# Shaping a nanobody against a VapC family toxin

The target, a type II toxin-antitoxin system VapC family toxin from a Nitrospirota bacterium: MNVKKKILLDSYAILAFLNKEKKYQIVLNLLKEARLGKRLLIMNQINAGEVYYHVKKRNLTENFDKFWKTFLMLPIEFICNDFELVIEAAKLKSIHSISFADCFAAATAIKENVSIVTGDPDFKKLKKKVSVEWLGY

The starting binder, a nanobody: QVKLEESGGGLVQAGGSLRLSCAASGSISDLFAIGWFRQAPGKEREFVADIFIAADFTYYADSVKGRFTIYRDNYKNTVYLQMNSLKPEDTAVYYCNAIDRATFEQYWGQGTQVTVSS

Co-folded model of the target and the binder:
């Protein structure tokens, strides 16, 4: 039986890969494993929205529509947010000093019982609630 | 499996120009991205420029924006890096790099030396 290891990417991980930032090859290897059918990559739709506005707001590309097409070609399943998931994210926000968007990533990872790949140090505050695979170390 | 062959490196005075070429053994339309990295002596390899093939857009490191231009010639199956206003800090071995669209395998050329004298 082929058991695929599922893992969650946040906006930090995607931006690091697209920008070829330090440790981008960790994300590249995950994308390779996903194409080979060895891994399932997921991302909360809120965090996909973060990629959208961070790139557009910073004018990081000459043609945003072409950038967005590149992002959508990645082998990632985007997780929608029902009301139950929104409330789980809100519970995390009520306890932790982190962004609401990060709370959606964390709530999704808890629900799916998976690790988060990120280099965002704010996830250290969630160390006991979610497993993190760090890009920065 | 894609083979990459760089050419066009050499010695140039500061303020001068060079054009690097990267010829791919397979069709570049089968790639996710193709571009350039560089490595100066004693430094880590750093990103220079990419073309994301299917989306047909380019991306540059901040240190080269406005001076370097990456482009492709579909007829020749080749990617070029036009380097203008060269500075001594651009001195490095320049490597062509490609990522396969279907597998995300990464391929590297052997590199071409660029030396910018002051």
């Amino acid at each position: 039986m082929n058991v695929k290891k599922k893992i969650l990417l946040d906006s930090y991980a995607i931006l690091a890969f697209l920008n070829k930032e330090k440790k981008y090859q960790i994300v590249l290897n995950l994308l390779k494993e996903a194409r080979l059918g060895k891994r399932l990559l997921i991302m909360n739709q809120i965090n996909a929205g973060e990629v959208y506005y961070h790139v557009k707001k910073r004018n990081l590309t000459e043609n945003f529509d072409k950038f967005w097409k590149t992002f959508l070609m990645l082998p990632i399943e985007f997780i929608c947010n029902d009301f139950e998931l929104v409330i789980e994210a809100a519970k995390l926000k009520s306890i932790h000093s982190i962004s609401f968007a990060d709370c959606f990533a964390a709530a999704t990872a808890i629900k799916e019982n998976v690790s988060i790949v990120t280099g965002d140090p704010d996830f250290k505050k969630l160390k006991k609630k979610v497993s993190v695979e760090w890009l920065g170390y | 499996q894609v083979k990459l062959e760089e050419s066009g490196g050499g010695l140039v005075q500061a303020g001068g120009s060079l054009r690097l070429s990267c010829a791919a053994s397979g069709s570049i339309s089968d790639l996710f991205a193709i571009g350039w990295f560089r490595q100066a002596p004693g430094k880590e390899r750093e990103f220079v420029a990419d073309i994301f093939i299917a989306a047909d857009f380019t991306y540059y490191a901040d240190s080269v924006k406005g001076r370097f231009t990456i482009y492709r010639d579909n007829y020749k199956n080749t990617v070029y890096l036009q380097m203008n206003s060269l500075k001594p800090e651009d001195t490095a071995v320049y490597y062509c790099n490609a990522i396969d669209r279907a597998t995300f395998e990464q391929y590297w050329g052997q590199g071409t030396q660029v030396t910018v004298s002051s």

The site is largely helical. It offers hydrophobic target residues, including Phe17, Leu18, Leu28, Phe67 and Leu74, alongside the positively charged Lys20, Lys32, Arg35 and Lys66. The nanobody meets it with all three binding loops (CDR1, CDR2 and CDR3) and part of its framework. Numbering runs sequentially along each chain, without an antibody scheme.

Every structure and binding effect described here is computed, not measured.

## The CDR2 and CDR3 loops

Is predicted binding lower or higher after Phe57→Leu + Ile99→Leu + Arg101→Trp in the binder?

Higher, and this variant becomes the working design. Leu57 keeps the contact with target Phe67 and adds Asn59, while Leu99 keeps target Leu28 and adds Phe17. Where Arg101 only grazes target Arg35, Trp101 makes a backbone hydrogen bond to it and lies against Thr70, Met73 and Leu74. Binder Ala102 gains a backbone bond to the same arginine. Covering more hydrophobic surface plausibly helps, though the three changes share the credit.

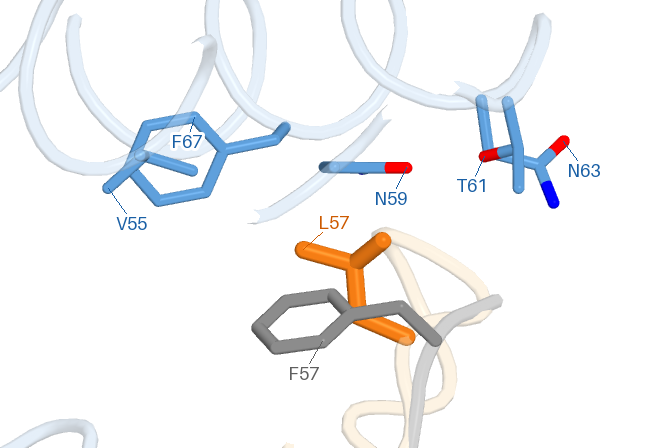
Phe57→Leu, with the old side chain in gray, the new one in orange, and target residues including Val55, Asn59 and Phe67 in blue. The close-ups each come from a single predicted structure, whose polar contacts are dashed; the text counts only contacts that most of the models share.

Which is expected to bind more tightly, the Phe52→Glu + Ala54→Gln + Phe104→Gln variant or the working design?

The working design, by far. There, binder Phe52 rests on target Leu18, Ala54 on target Thr70, and Phe104 on a target patch that includes Leu28, Leu31 and Leu74. The variant cannot be placed reliably, so its contacts are unknown. Trading two aromatic rings for polar groups probably suits these leucines poorly.

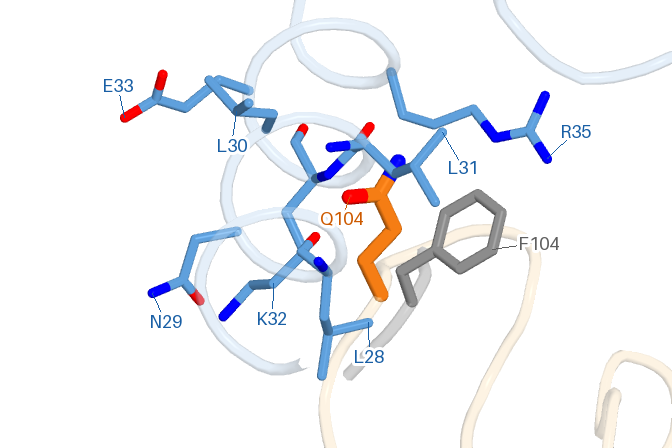
Phe104→Gln, overlaid on the earlier pose beside target Leu28, Leu31, Lys32 and Arg35.

Is Ala54→Asp + Leu57→Phe + Ala102→Glu positive, negative or null for predicted affinity?

Strongly negative. In the working design, Ala54 touches target Thr70, Leu57 meets target Asn59 and Phe67, and Ala102 has a backbone bond to target Arg35. No dependable structure emerges for the variant. Acids might seem natural partners for this lysine-rich site, but burying an unpaired charge is costly. The restored ring at position 57 could also be responsible.

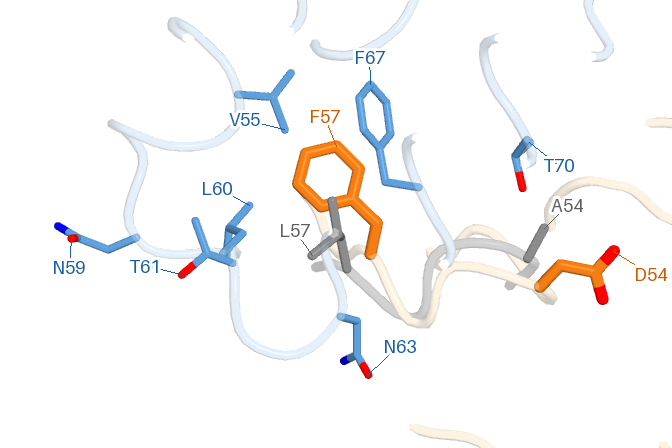
Leu57→Phe + Ala54→Asp, with target Asn59, Asn63, Phe67 and Thr70.

Does modelled binding rise or fall after Ala55→Ser?

It falls sharply. Binder Ala55 sits against target Phe67, and with serine the complex has no convincing arrangement. A hydroxyl may be awkward beside that ring in this particular design, but the one contact does not explain so large an effect.

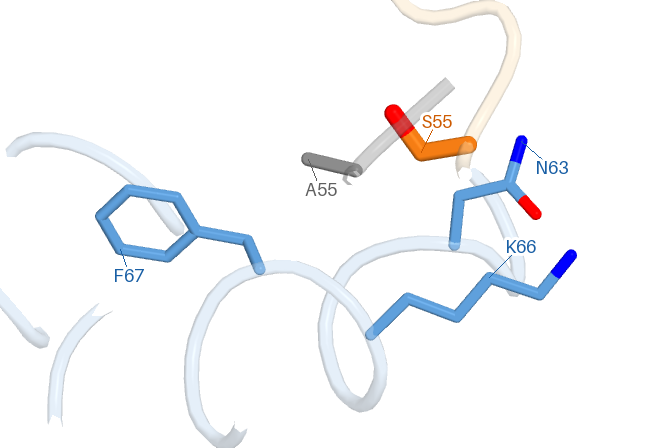
Ala55→Ser, overlaid on the earlier pose near target Asn63, Lys66 and Phe67.

Between the Phe104→Leu variant and the working design, which is predicted to hold the target more tightly?

The variant, so Leu104 is carried forward. It retains the ring's contacts with target Leu28, Leu31, Lys32 and Arg35, giving up Leu74. Elsewhere, binder Asp30 gains a salt bridge to target Lys66, binder Ala54 meets the same lysine, and framework Phe47 reaches target Asn19. Against that, binder Phe32 leaves target Phe17, Ala55 leaves target Phe67, and Trp101 loses its bond to target Arg35. The smaller hydrophobic side chain seems to let the whole nanobody settle differently.

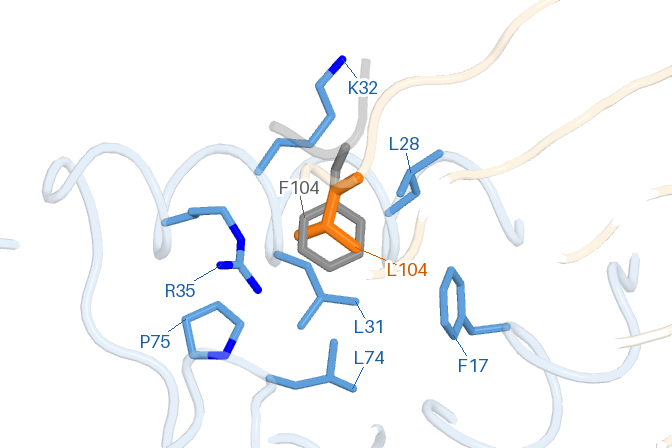
Phe104→Leu among target Leu28, Leu31, Lys32, Arg35 and Leu74.

How does Ala54→Trp + Tyr59→Phe + Thr103→Met rate for computed affinity: positive, negative or null?

Negative, by a wide margin. Beforehand, binder Ala54 touches target Lys66, Tyr59 lies against target Leu18, Asn19 and Arg58, and Thr103 hardly reaches target Arg35. Afterward, the binder's placement is uncertain. Tryptophan may crowd a space suited to alanine, although its effect cannot be separated from the other two changes.

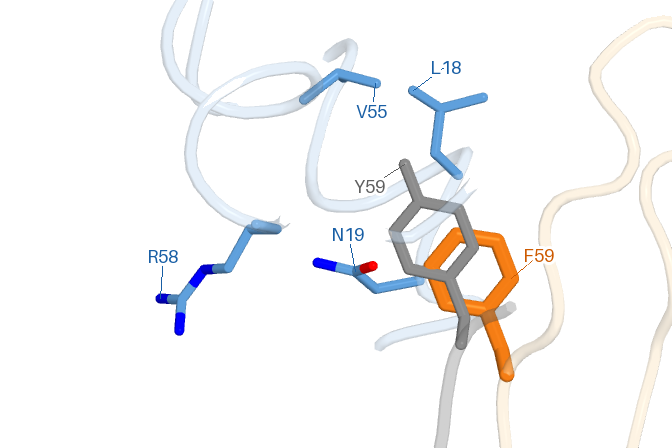
Tyr59→Phe beside target Leu18, Asn19, Val55 and Arg58.

Is binding expected to be lower or higher with Thr58→Ile + Ala102→Asp + Leu104→Val?

Much lower, with no trustworthy model of the complex. The working design has backbone hydrogen bonds from its Thr58 to target Arg58 and from its Ala102 to target Arg35. New side chains can disturb such bonds by altering a loop's shape. Valine is also shorter than leucine and may fall short of the target patch around Leu31 and Lys32.

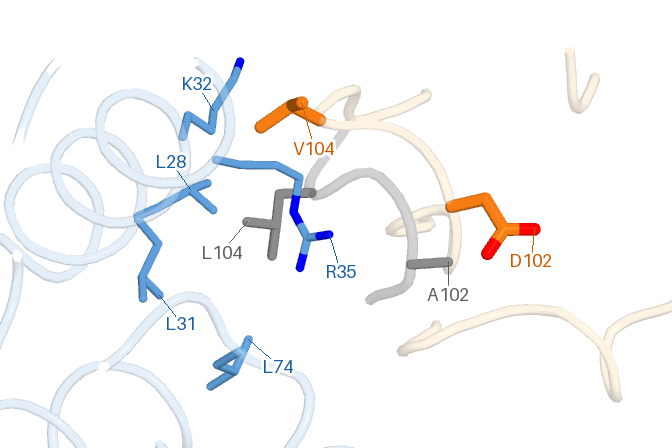
Leu104→Val + Ala102→Asp, overlaid on the earlier pose with target Leu28, Leu31, Lys32 and Arg35.

## Around target Phe67 and Lys32

Which binds more tightly in the prediction, the Ala54→Leu variant or the working design?

The working design does, by a long way. Its Ala54 fits against target Lys66, whereas the leucine variant finds no clear seat. This change is tested alone, and it agrees with the losses in variants carrying glutamine, aspartate or tryptophan here. The likely lesson is that position 54 has little spare room.

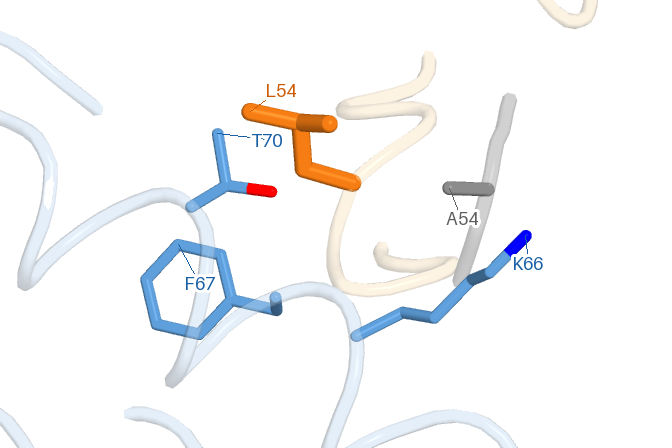
Ala54→Leu, overlaid on the earlier pose next to target Lys66, Phe67 and Thr70.

Would Phe52→Asn + Tyr59→Phe + Glu105→Ile be positive, negative or null for affinity?

Heavily negative, the prediction says. The changes remove a ring that now lies on target Phe67 and Thr70, the hydroxyl of a tyrosine beside target Asn19, and a salt bridge to target Lys32. Any of these losses could matter, and the variant's structure is too uncertain to tell them apart.

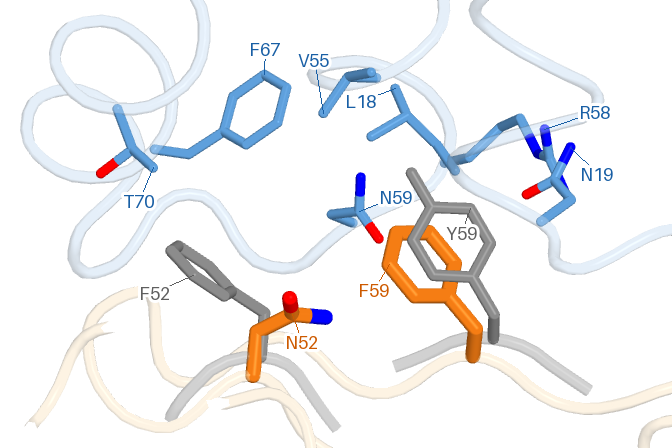
Tyr59→Phe + Phe52→Asn, with target Leu18, Asn19, Phe67 and Thr70.

Does predicted binding go down or up after Leu57→Phe + Trp101→Arg + Leu104→Phe?

Far down. These changes restore three starting residues and leave no reliable bound arrangement. In the working design, Trp101 nestles among target Phe17, Leu18, Phe67, Thr70, Phe71 and Leu74, a greasy setting that probably disfavors charged arginine. The variant also undoes the helpful change at 104 and replaces the leucine lying on target Val55, Asn59 and Phe67.

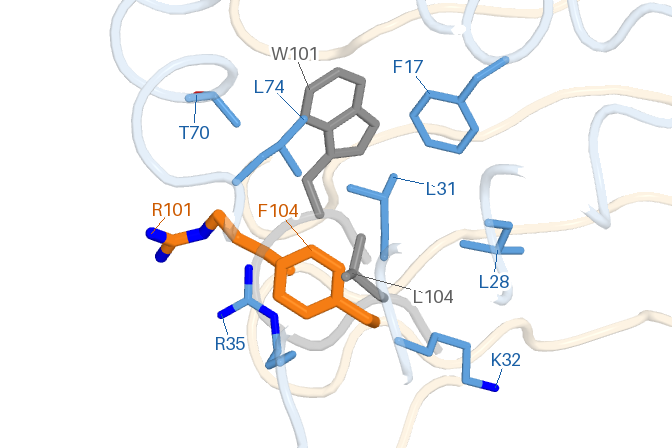
Leu104→Phe + Trp101→Arg, overlaid on the earlier pose with target Phe17, Leu31, Arg35 and Leu74.

Set Leu57→Phe alone against the working design: which has the tighter modelled binding?

The working design, by a large margin. Phe57 still touches target Phe67, but trades target Val55 and Asn59 for Lys66 and Thr70. Binder Trp101 loses target Phe17, and Ala102 loses its bond to target Arg35. A new salt bridge from framework Glu44 to target Lys22 does not compensate. The larger, rigid ring appears to shift the nanobody, with consequences as far away as CDR3.

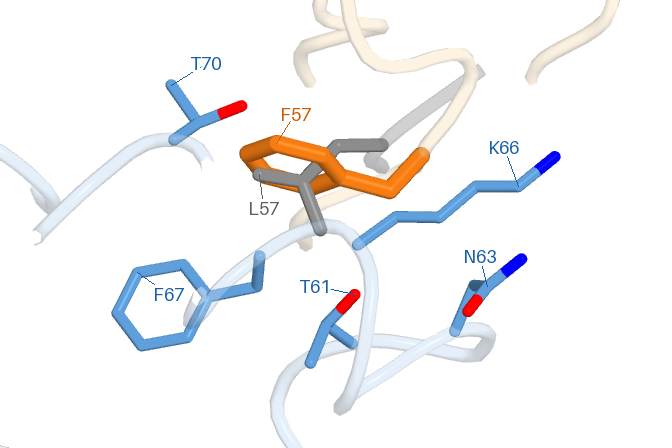
Leu57→Phe, with the old binder overlaid on the new pose near target Lys66, Phe67 and Thr70.

Is the expected effect of Glu105→Pro on affinity positive, negative or null?

Very negative, and the binder can no longer be positioned with confidence. Its Glu105 pairs with target Lys32. Proline removes that charge, restricts the backbone and lacks an amide hydrogen, so the cause could be the missing salt bridge, a distorted CDR3, or both.

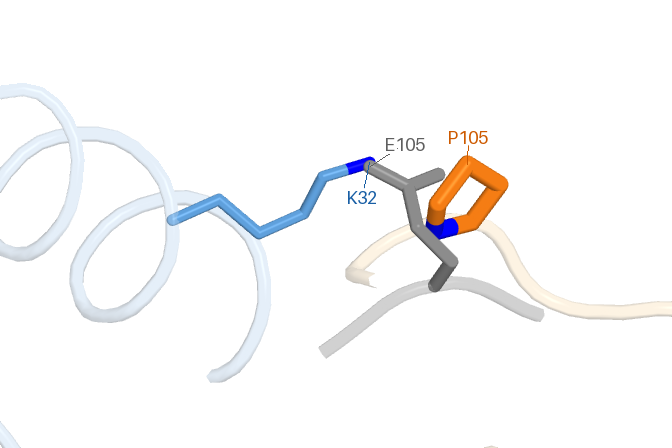
Glu105→Pro, overlaid on the earlier pose beside target Lys32.

## Around target Phe17, Lys20 and Tyr24

Is computed binding lower or higher after Leu57→Phe + Trp101→Leu + Gln106→Glu?

Much lower. Binder Phe57 meets target Arg58 and Asn59, abandoning Val55 and Phe67. Leu101 keeps target Phe17, Leu18 and Phe67 but misses Thr70, Phe71 and Leu74. Glu106 preserves the hydrogen bond to target Tyr24 and leans on that ring instead of target Leu28. Although binder Leu99 gains target Lys20, binder Phe47, Phe52 and Tyr59 all lose some packing. Since Phe57 is harmful alone, the other two changes need not be at fault.

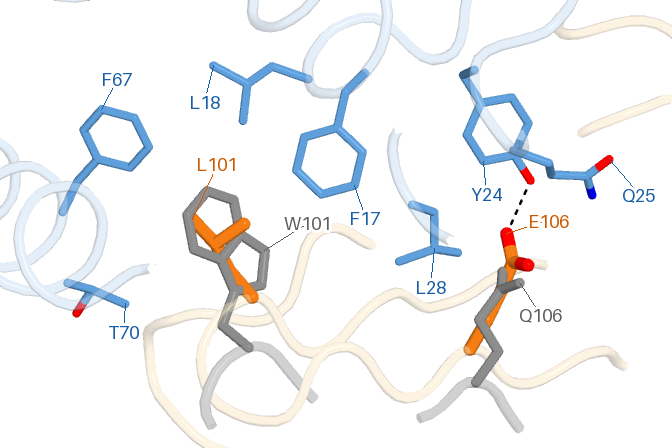
Trp101→Leu + Gln106→Glu, with target Phe17, Leu18, Tyr24, Leu28 and Phe67.

Which is predicted to bind more tightly, the Ala33→Thr + Ala55→Ser + Trp101→Leu variant or the working design?

The variant, and all three changes enter the working design. Binder Ala33 has no steady partner, but Thr33 forms a hydrogen bond to target Lys20. Ser55 gives up a backbone bond to target Thr61, keeps Asn63 and adds Lys66 and Phe67. Leu101 lies on target Thr70 and Met73 and recovers the backbone bond to Arg35.

Binder Phe32 now covers target Phe17, Leu18 and Thr70, perhaps taking over space the tryptophan vacates. Losses include binder Asp30's salt bridge and some packing by binder Phe47 and Phe52. Both Ser55 and Leu101 appear in earlier losing variants, so their value seems to depend on their neighbors, and no single change can claim this gain.

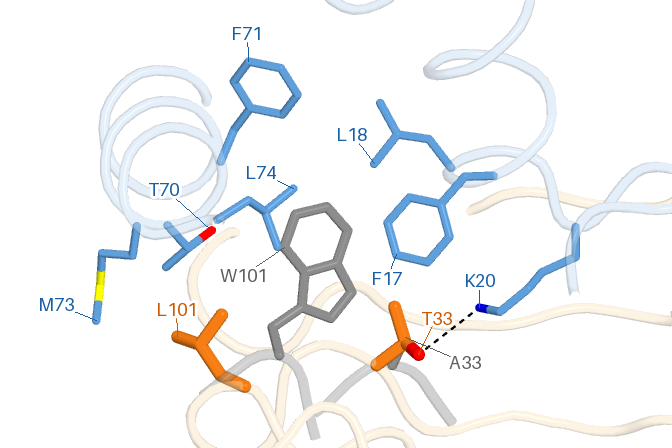
Trp101→Leu + Ala33→Thr, with target Phe17, Lys20, Thr70 and Met73.

Does Asp50→Asn + Phe52→Gly + Glu105→Thr count as positive, negative or null for modelled affinity?

Steeply negative, with no credible placement on the target. The variant neutralizes the acids that pair with target Lys20 and Lys32 and removes the ring resting on target Leu18 and Phe67. Losing charge pairing and hydrophobic packing together is the likely cause, and glycine may also loosen CDR2.

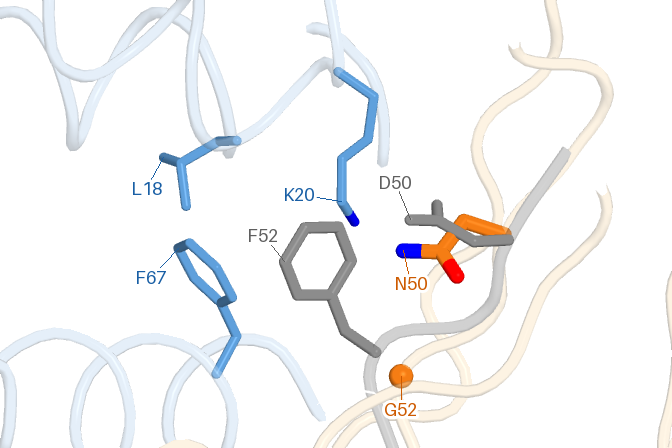
Asp50→Asn + Phe52→Gly, overlaid on the earlier pose with target Leu18, Lys20 and Phe67.

## The whole interface

The best design carries Ala33→Thr + Ala55→Ser + Phe57→Leu + Ile99→Leu + Arg101→Leu + Phe104→Leu. It is predicted to bind far better than the start, with a confidently modelled interface.

Its sequence: QVKLEESGGGLVQAGGSLRLSCAASGSISDLFTIGWFRQAPGKEREFVADIFIASDLTYYADSVKGRFTIYRDNYKNTVYLQMNSLKPEDTAVYYCNALDLATLEQYWGQGTQVTVSS

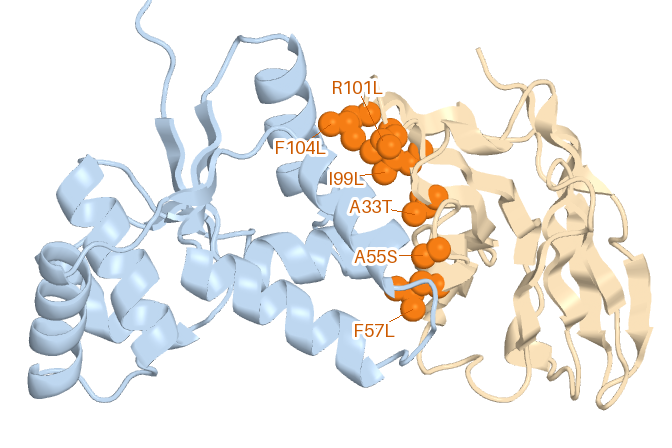
The final complex, with the target in pale blue, the binder in pale orange and side chains that differ from the start as orange spheres.

The predictions favor a binder that covers this target's hydrophobic surface with side chains of suitable size. Leucine beats phenylalanine at binder position 57, by target Phe67, and at 104, by target Leu31, each in a direct comparison. The best design also has leucines at 99 and 101 and keeps aromatic rings at 32 and 52, though their separate contributions are untested.

Around that packing, the favored design meets target Lys20 with Asp50 and Thr33, target Lys32 with Glu105, and target Tyr24 and Gln25 with Gln106. Its positions 101 and 102 make backbone bonds to target Arg35. Position 54 is best left as alanine, while serine at 55 succeeds only alongside other changes. The predictions argue against bulk at 54, phenylalanine at 57, proline at 105, and combinations that strip away the ring at 52 or the acids facing the target's lysines.